User: A tryptophan in one of the target's helices catches my eye, with a minibinder lying across its ring. The target is a DNA-binding protein from Photobacterium, possibly a single domain.

Target: MSEQLIIPPSYMSAKGVADLFGMTEGAVKKMCQRGELPTKPRRNGQRTWFINMHALHAHAVEQVENADEEWLGWKDRFEGFK

Starting binder: SYVEALMRLAEAVFKGGGSSAKALKRLARLFRFEIRILKFVLKSGEVSDKSRRKIERRIRDMQEVLDIIEERIKELEQ

In silico complex, binder last:
Amino acid sequence: MSEQLIIPPSYMSAKGVADLFGMTEGAVKKMCQRGELPTKPRRNGQRTWFINMHALHAHAVEQVENADEEWLGWKDRFEGFK
Amino acid sequence: SYVEALMRLAEAVFKGGGSSAKALKRLARLFRFEIRILKFVLKSGEVSDKSRRKIERRIRDMQEVLDIIEERIKELEQ
Repeated sequence: MSEQLIIPPSYMSAKGVADLFGMTEGAVKKMCQRGELPTKPRRNGQRTWFINMHALHAHAVEQVENADEEWLGWKDRFEGFK
Repeated sequence: SYVEALMRLAEAVFKGGGSSAKALKRLARLFRFEIRILKFVLKSGEVSDKSRRKIERRIRDMQEVLDIIEERIKELEQ
């Protein structure tokens, strides 16, 4: 089912994500290496990371909808940051 | 996930009293990433009006915190 006016492919390369978000490819690759992004398993000596864009989108929405009170606690701590 | 990494790094920064420019820079990068993915969600996501307002507030709040983090980095690197 189509969910948006602009629908990205199900997977994007690390370079594609970097270009989309105005980041360096190196930064995106490091996030993939650390397991911080939902990636397709790499196979057969594959060097290229592919990010599951559906999973990334859903996770971002879920985190805002379900963790808002936790974020508010953090914001207060940072605003008092010395 | 990147959110879990953000939460762990923020806790480490608080434990260290914000004394590590390296940790603060890593944290700032994670803040920028979340802001960017949330903006992307607003443009391409199917979200309710309630969720949209929450996301917009989160972006604003995160930008304010990012500014604080970046100022702290400048102080440490003087």

What surrounds that tryptophan?

Model: It is the target's Trp71, which forms an aromatic stretch with Trp74, Phe78 and Phe81. The three-helix binder also covers a hydrophobic patch around the target's Phe21 and Leu56. All structures and binding effects here come from computation, not experiment. Each variant is built on the baseline, the best design so far.

User: Take the binder's leucine 30 to glutamate, valine 41 to phenylalanine and arginine 58 to asparagine. In helix 2, Leu30 grazes target Met31 and Glu36, and Val41 meets target His57 and Val61. Arg58, in helix 3, lies against target Trp71 and salt-bridges to Asp68. Is binding predicted to improve or worsen?

Model: It worsens greatly, and no reliable complex emerges. Asparagine is uncharged and cannot keep that salt bridge, though any of the mutations could be responsible.

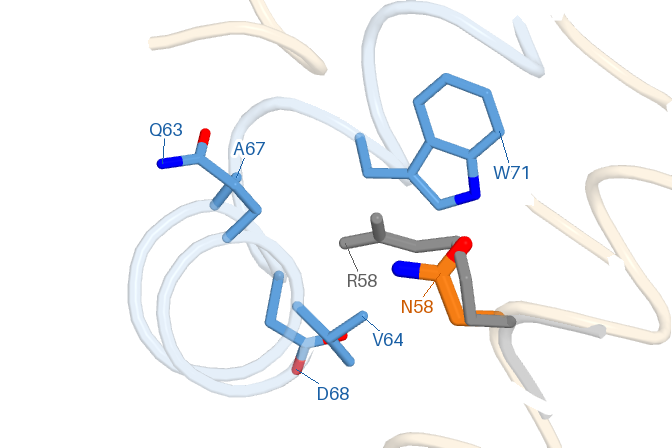
Arginine 58 to asparagine near target Asp68 and Trp71, with the old side chain gray, the new one orange and target residues blue. Throughout, dashed lines are the polar contacts of just the one model drawn; the text follows the consensus of the predictions, so the two can differ.

User: What about leucine 6 to methionine, arginine 26 to tyrosine and leucine 38 to alanine? Leu6, in helix 1, touches target Trp74. In helix 2, Arg26 pairs with target Glu36 beside Arg34, and Leu38 covers target Val64. Is predicted affinity better than the baseline's?

Model: No, far poorer, with the binder's placement uncertain. Removing a charge pair and shrinking a hydrophobic side chain may both contribute.

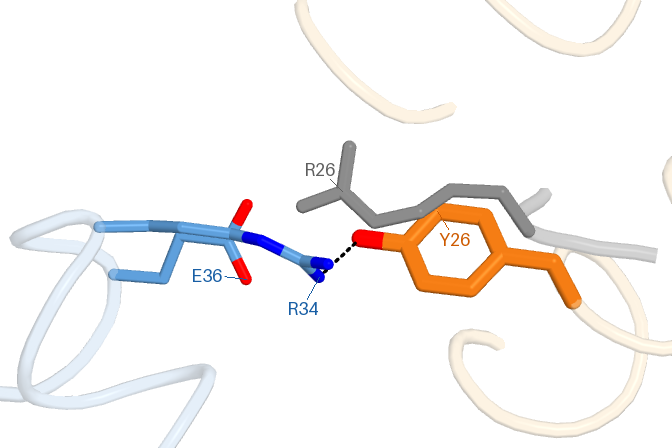
Arginine 26 to tyrosine beside target Arg34 and Glu36.

User: How would leucine 6 to glutamate, arginine 58 to lysine and arginine 72 to aspartate change the modelled interaction? Arg72, in helix 3, rests on target Phe81.

Model: They would weaken it. Glu6 leaves target Trp74, and Lys58 keeps Trp71 but loses the bridge to Asp68, so positive charge alone seems insufficient there. Asp72 pairs with target Lys82, apparently without compensating.

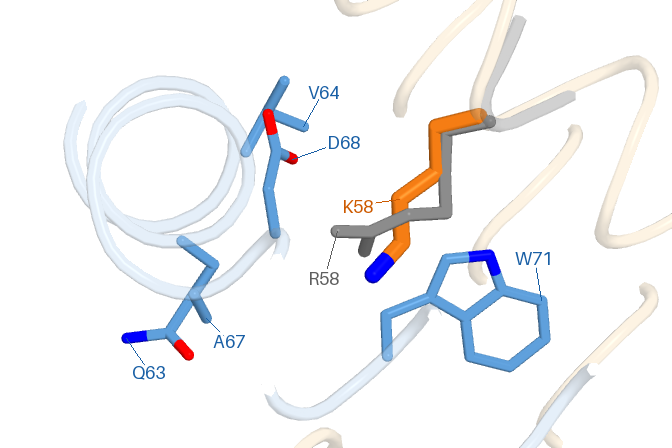
Arginine 58 to lysine near target Asp68 and Trp71.

User: Consider arginine 26 to glutamate, valine 47 to isoleucine and arginine 58 to alanine. Val47, in a loop, only brushes target Val61. Do they help or hurt predicted binding?

Model: They hurt badly, leaving no dependable pose. Glu26 could repel the target's Glu36, and Ala58 gives up both charge and reach.

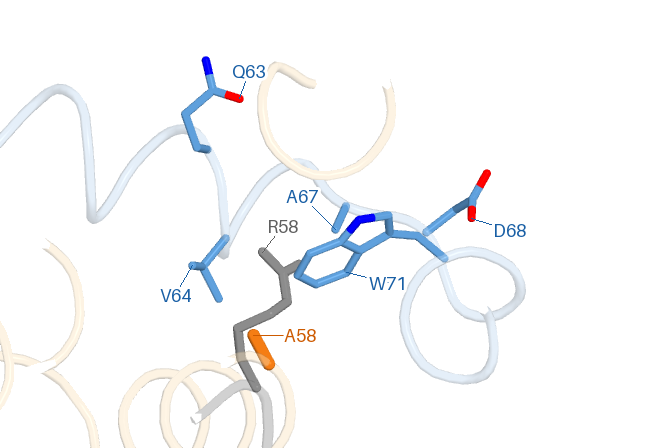
Arginine 58 to alanine near target Asp68 and Trp71.

User: In helix 3, Met62 touches target Trp71, and Glu64 sits near the like-charged target Glu79. Do methionine 62 to glutamine and glutamate 64 to phenylalanine raise predicted affinity?

Model: No, it is about equal, so the baseline stays. Gln62 still lies on Trp71, and Phe64 leans against Glu79. Removing the possible repulsion brings no evident gain in this pairing.

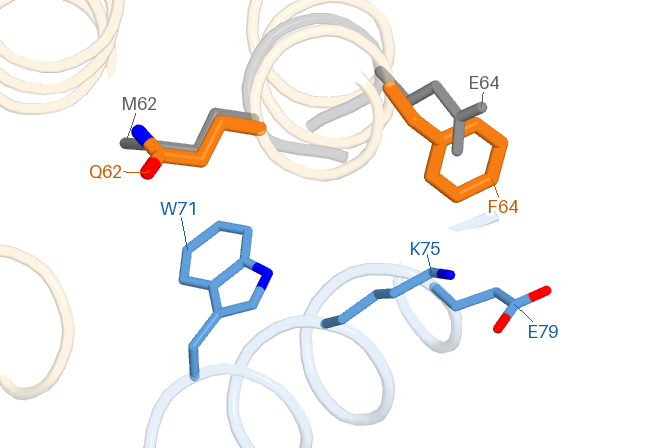
Glutamate 64 to phenylalanine and methionine 62 to glutamine, with target Trp71, Lys75 and Glu79.

User: How would serine 1 to leucine, tyrosine 2 to arginine and isoleucine 55 to glutamate affect the computed interaction? Ser1 touches target His59. Tyr2, starting helix 1, contacts target Glu36, Leu56 and His59, with a backbone hydrogen bond to Glu36. Ile55, in helix 3, covers target Val64.

Model: They would weaken it sharply, and the binder finds no convincing position. Putting charges against the target's Leu56 and Val64 is a plausible cause.

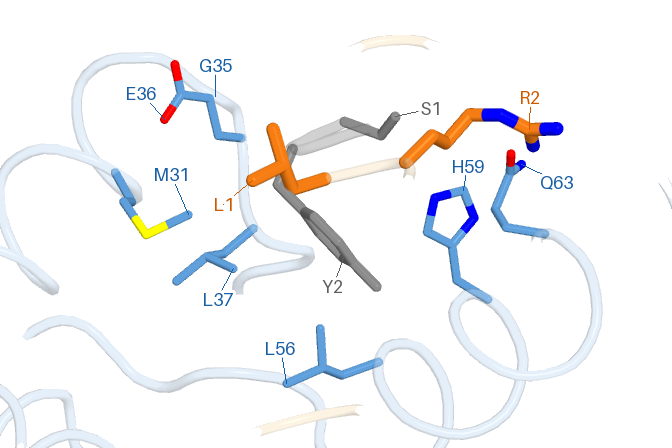
Tyrosine 2 to arginine and serine 1 to leucine, overlaid on the baseline pose near target Glu36, Leu56 and His59.

User: Take alanine 5 to tyrosine, serine 44 to tyrosine and glutamate 46 to asparagine. Ala5, in helix 1, meets target Glu36. Ser44, in helix 2, skims target Ile6 and His57, and the loop's Glu46 skims His57. Is predicted binding better or worse?

Model: Much worse. Tyr5 keeps Glu36, Tyr44 reaches Ile6, and Asn46 makes no lasting contact. The binder's Tyr2 loses target Leu56 and His59, perhaps displaced by the added bulk nearby.

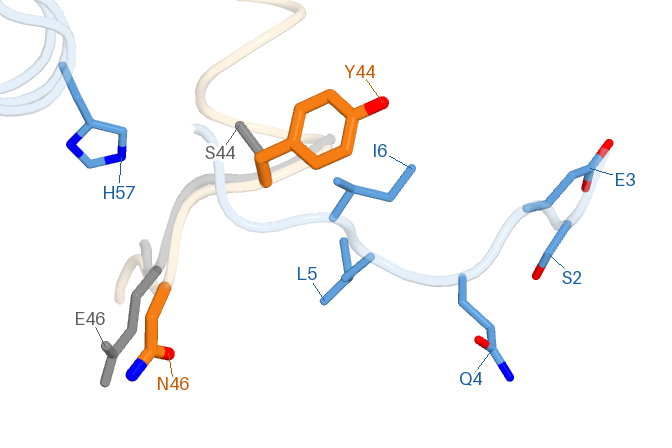
Serine 44 to tyrosine and glutamate 46 to asparagine near target Ile6 and His57.

User: Does combining arginine 26 to glutamate, isoleucine 55 to glutamine and arginine 72 to histidine give better predicted affinity? Their target partners are Glu36, Val64 and Phe81, respectively.

Model: No, far poorer, without a trustworthy complex. The charge reversal recurs, and glutamine is a polar partner for a valine, but neither is tested alone.

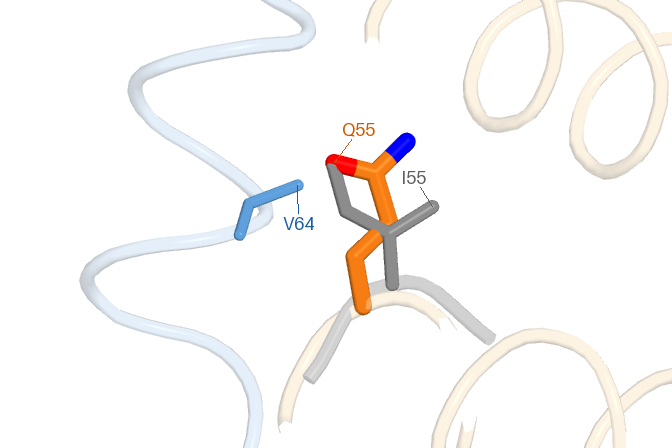
Isoleucine 55 to glutamine beside target Val64.

User: What would leucine 6 to tyrosine, arginine 26 to lysine and isoleucine 69 to glycine do to the modelled interaction? Ile69, in helix 3, sits against target Phe78.

Model: They would weaken it severely, leaving the pose unresolved. Lysine preserves the charge, but glycine removes a hydrophobic contact and tends to loosen helices, while Tyr6 may crowd the target's tryptophans.

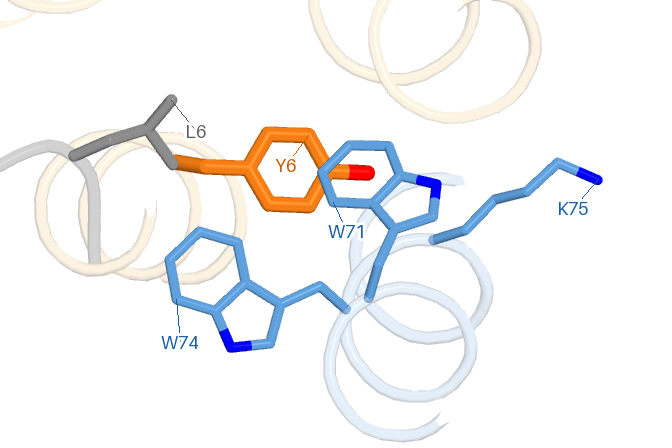
Leucine 6 to tyrosine, overlaid on the baseline pose near target Trp71, Trp74 and Lys75.

User: Gly18, in a loop, hardly reaches target Phe81, and Leu30 only grazes target Met31 and Glu36. Do glycine 18 to valine and leucine 30 to threonine improve or worsen predicted binding?

Model: They worsen it. Neither new side chain holds a contact, and the binder's Tyr2 loses target Glu36 and Leu56. Marginal residues may therefore help position their neighbors.

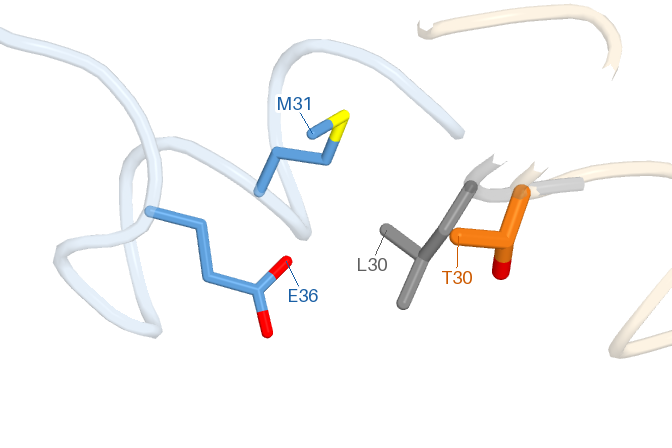
Leucine 30 to threonine near target Met31 and Glu36.

User: Consider valine 3 to alanine, phenylalanine 33 to tyrosine and isoleucine 37 to aspartate. Val3, in helix 1, touches target Gln63. In helix 2, Phe33 nestles among target Phe21, Met23, Met31 and Leu37, while Ile37 meets target Phe21, Leu56 and Ala60. Is predicted affinity higher?

Model: No, far lower, with no credible pose. Burying a hydroxyl and a carboxylate in this oily patch probably costs them water without supplying replacement partners.

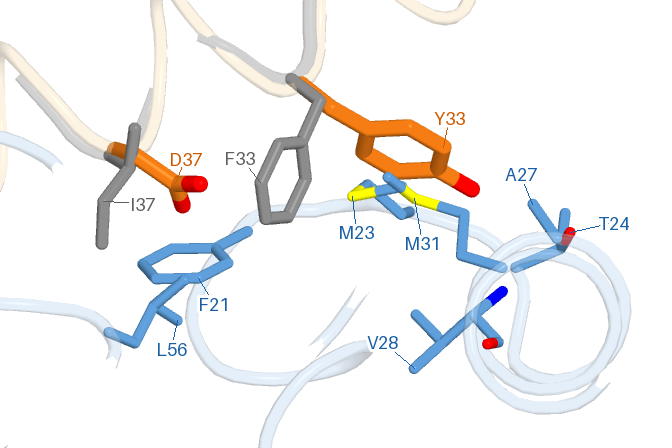
Phenylalanine 33 to tyrosine and isoleucine 37 to aspartate, overlaid on the baseline pose near target Phe21, Met23 and Leu56.

User: How would valine 3 to leucine, glutamate 34 to histidine and isoleucine 37 to valine change the computed interaction? Glu34, in helix 2, has no stable partner on the target.

Model: They would strengthen it, and all three enter the baseline. Leu3 spans target His59 and Gln63, His34 touches target Ala60 and hydrogen-bonds to Gln63, and Val37 keeps Phe21 and Leu56. The gain may come from engaging an idle position while keeping the patch nonpolar.

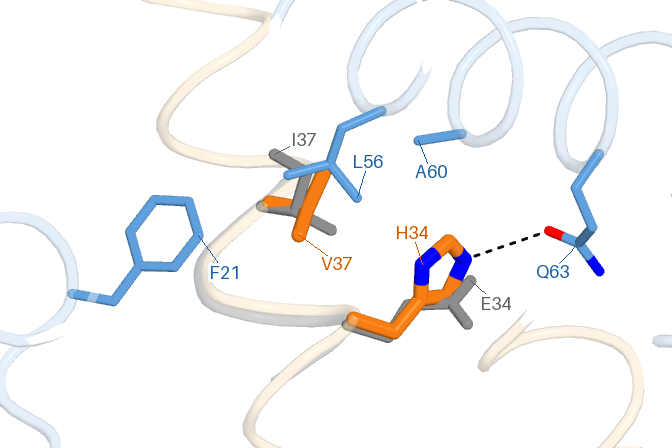
Isoleucine 37 to valine and glutamate 34 to histidine, with target Phe21, Leu56, Ala60 and Gln63.

User: Ala10, in helix 1, touches target Trp74. Phe40, in helix 2, covers target Pro8, Leu20, Phe21 and Met53. Are alanine 10 to glycine and phenylalanine 40 to methionine predicted to help or hurt?

Model: Neither; they look neutral and are not kept. Gly10 scarcely reaches Trp74, but Met40 retains Pro8, Phe21 and Met53, suggesting that position needs no ring.

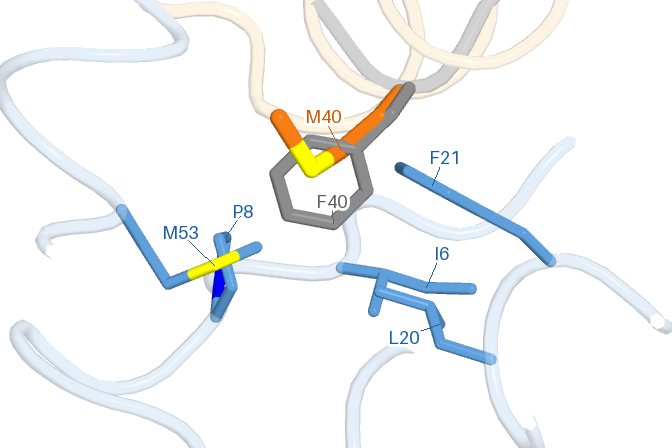
Phenylalanine 40 to methionine among target Pro8, Leu20, Phe21 and Met53.

User: Do leucine 3 to tyrosine, phenylalanine 33 to methionine and isoleucine 69 to leucine, at positions already discussed, beat the baseline's predicted affinity?

Model: No, it is poorer. Leu69 keeps target Phe78, but Tyr3 loses target His59 and Met33 loses target Leu37. Methionine may fill that hollow less completely than phenylalanine.

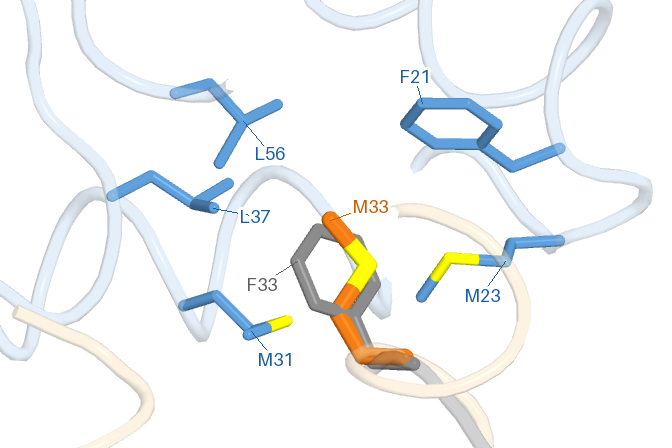
Phenylalanine 33 to methionine among target Phe21, Met23, Met31 and Leu37.

User: How would phenylalanine 14 to leucine, glycine 18 to methionine and arginine 36 to lysine alter the modelled interaction? Phe14, in helix 1, contacts target Trp74, Arg77, Phe78 and Phe81. Arg36, in helix 2, lies on target Phe21 and hydrogen-bonds to its backbone.

Model: They would strengthen it, so they join the baseline. Leu14 keeps the same partners, and Lys36 keeps the hydrogen bond while touching target Met23. Met18 reaches target Phe78 and Phe81, where its long, flexible chain plausibly adds hydrophobic cover.

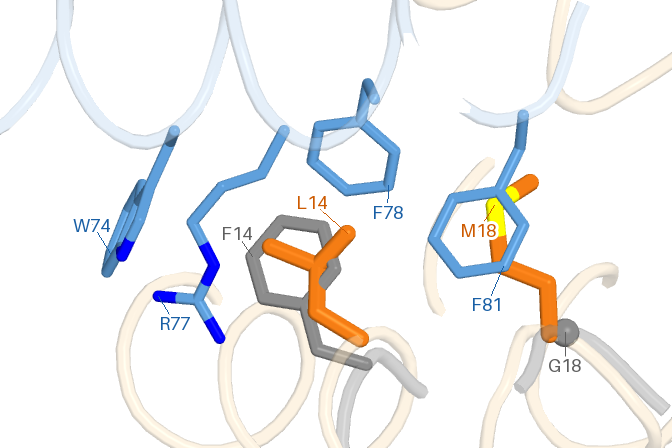
Phenylalanine 14 to leucine and glycine 18 to methionine against target Trp74, Arg77, Phe78 and Phe81.

User: From there, do methionine 18 to serine, phenylalanine 33 to alanine and isoleucine 69 to phenylalanine improve or worsen predicted binding?

Model: They worsen it greatly. Ser18 and Phe69 lose hold of the target, Ala33 retains only target Met23, and the binder's Tyr2 leaves target Glu36 and Leu56. Thinner packing on both hydrophobic patches is the likely reason.

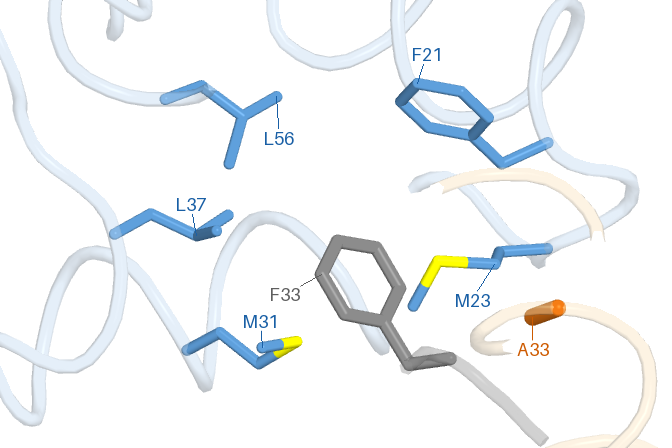
Phenylalanine 33 to alanine among target Phe21, Met23, Met31 and Leu37.

User: Phe40 still covers target Pro8, Leu20, Phe21 and Met53, and Ser44 now hydrogen-bonds to target His57. Do phenylalanine 40 to histidine and serine 44 to methionine give better predicted affinity?

Model: Yes, and both are carried forward. His40 keeps Leu20 and Phe21 and takes over the bond to His57, while Met44 covers Pro8. They appear to trade jobs, so the credit belongs to the pair.

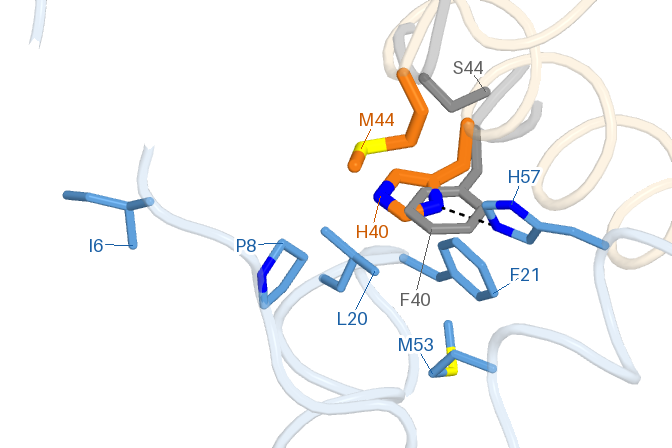
Phenylalanine 40 to histidine and serine 44 to methionine near target Pro8, Phe21 and His57.

User: What would methionine 7 to arginine, alanine 10 to glutamine and phenylalanine 31 to tyrosine do to the computed interaction? In helix 1, Met7 touches target Trp74, and Ala10 touches Trp74 and Phe78. Phe31, in helix 2, meets target Trp71.

Model: They likely wouldn't change it, and the baseline stands. Those contacts persist, and Arg7 adds a salt bridge to target Glu70, perhaps too exposed to matter.

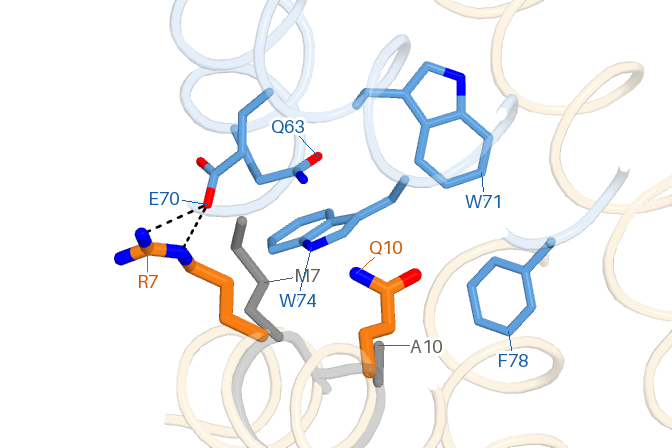
Alanine 10 to glutamine and methionine 7 to arginine near target Glu70, Trp74 and Phe78.

User: Ile55 still covers target Val64, and Ile69 target Phe78. Are isoleucine 55 to tyrosine and isoleucine 69 to lysine predicted to improve or worsen binding?

Model: They worsen it markedly. Tyr55 spreads over target Val61, Val64 and Glu65, hydrogen-bonding to Glu65, and Lys69 bonds to the backbone of target Phe78 and Phe81. The binder's Ala10 loses target Trp74 and Phe78, but the contacts do not readily explain so large a drop.

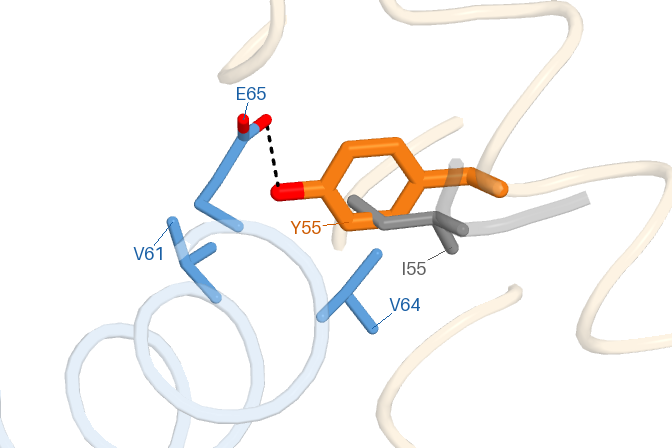
Isoleucine 55 to tyrosine against target Val61, Val64 and Glu65.

User: Which design comes out best, and what does this target want?

Model: The best has Leu3, Leu14, Met18, His34, Lys36, Val37, His40 and Met44. Its modelled interface is confident, and it is predicted to bind far better than the starting design.

Sequence: SYLEALMRLAEAVLKGGMSSAKALKRLARLFRFHIKVLKHVLKMGEVSDKSRRKIERRIRDMQEVLDIIEERIKELEQ

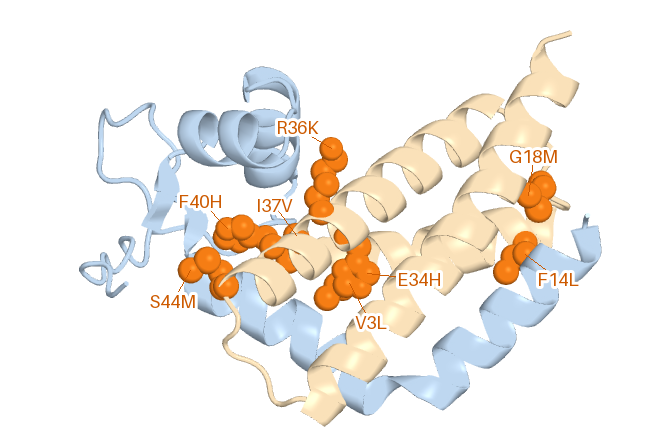
The final complex, with the target pale blue, the binder pale orange and side chains that differ from the start as orange spheres.

The predictions favor nonpolar cover on both hydrophobic patches. The binder's Phe33 and Val37 suit the hollow around target Phe21, while Leu14, Met18 and Ile69 suit the surface around target Phe78. Binder Leu38 and Ile55 cover target Val64, and Tyr2 and Leu3 secure the start of helix 1.

Favored polar groups have specific partners: binder Arg58 with target Asp68, His34 with target Gln63, Lys36 with the target's Phe21 backbone, and His40 with target His57, alongside Met44. Binder positions 7, 10, 31, 62 and 64 look more tolerant.

The predictions argue against burying charge at binder position 37, shrinking Phe33, dislodging Tyr2, or replacing Arg26, Ile55, Arg58 or Ile69. Because the mutations always come in groups, each single-position preference remains an inference.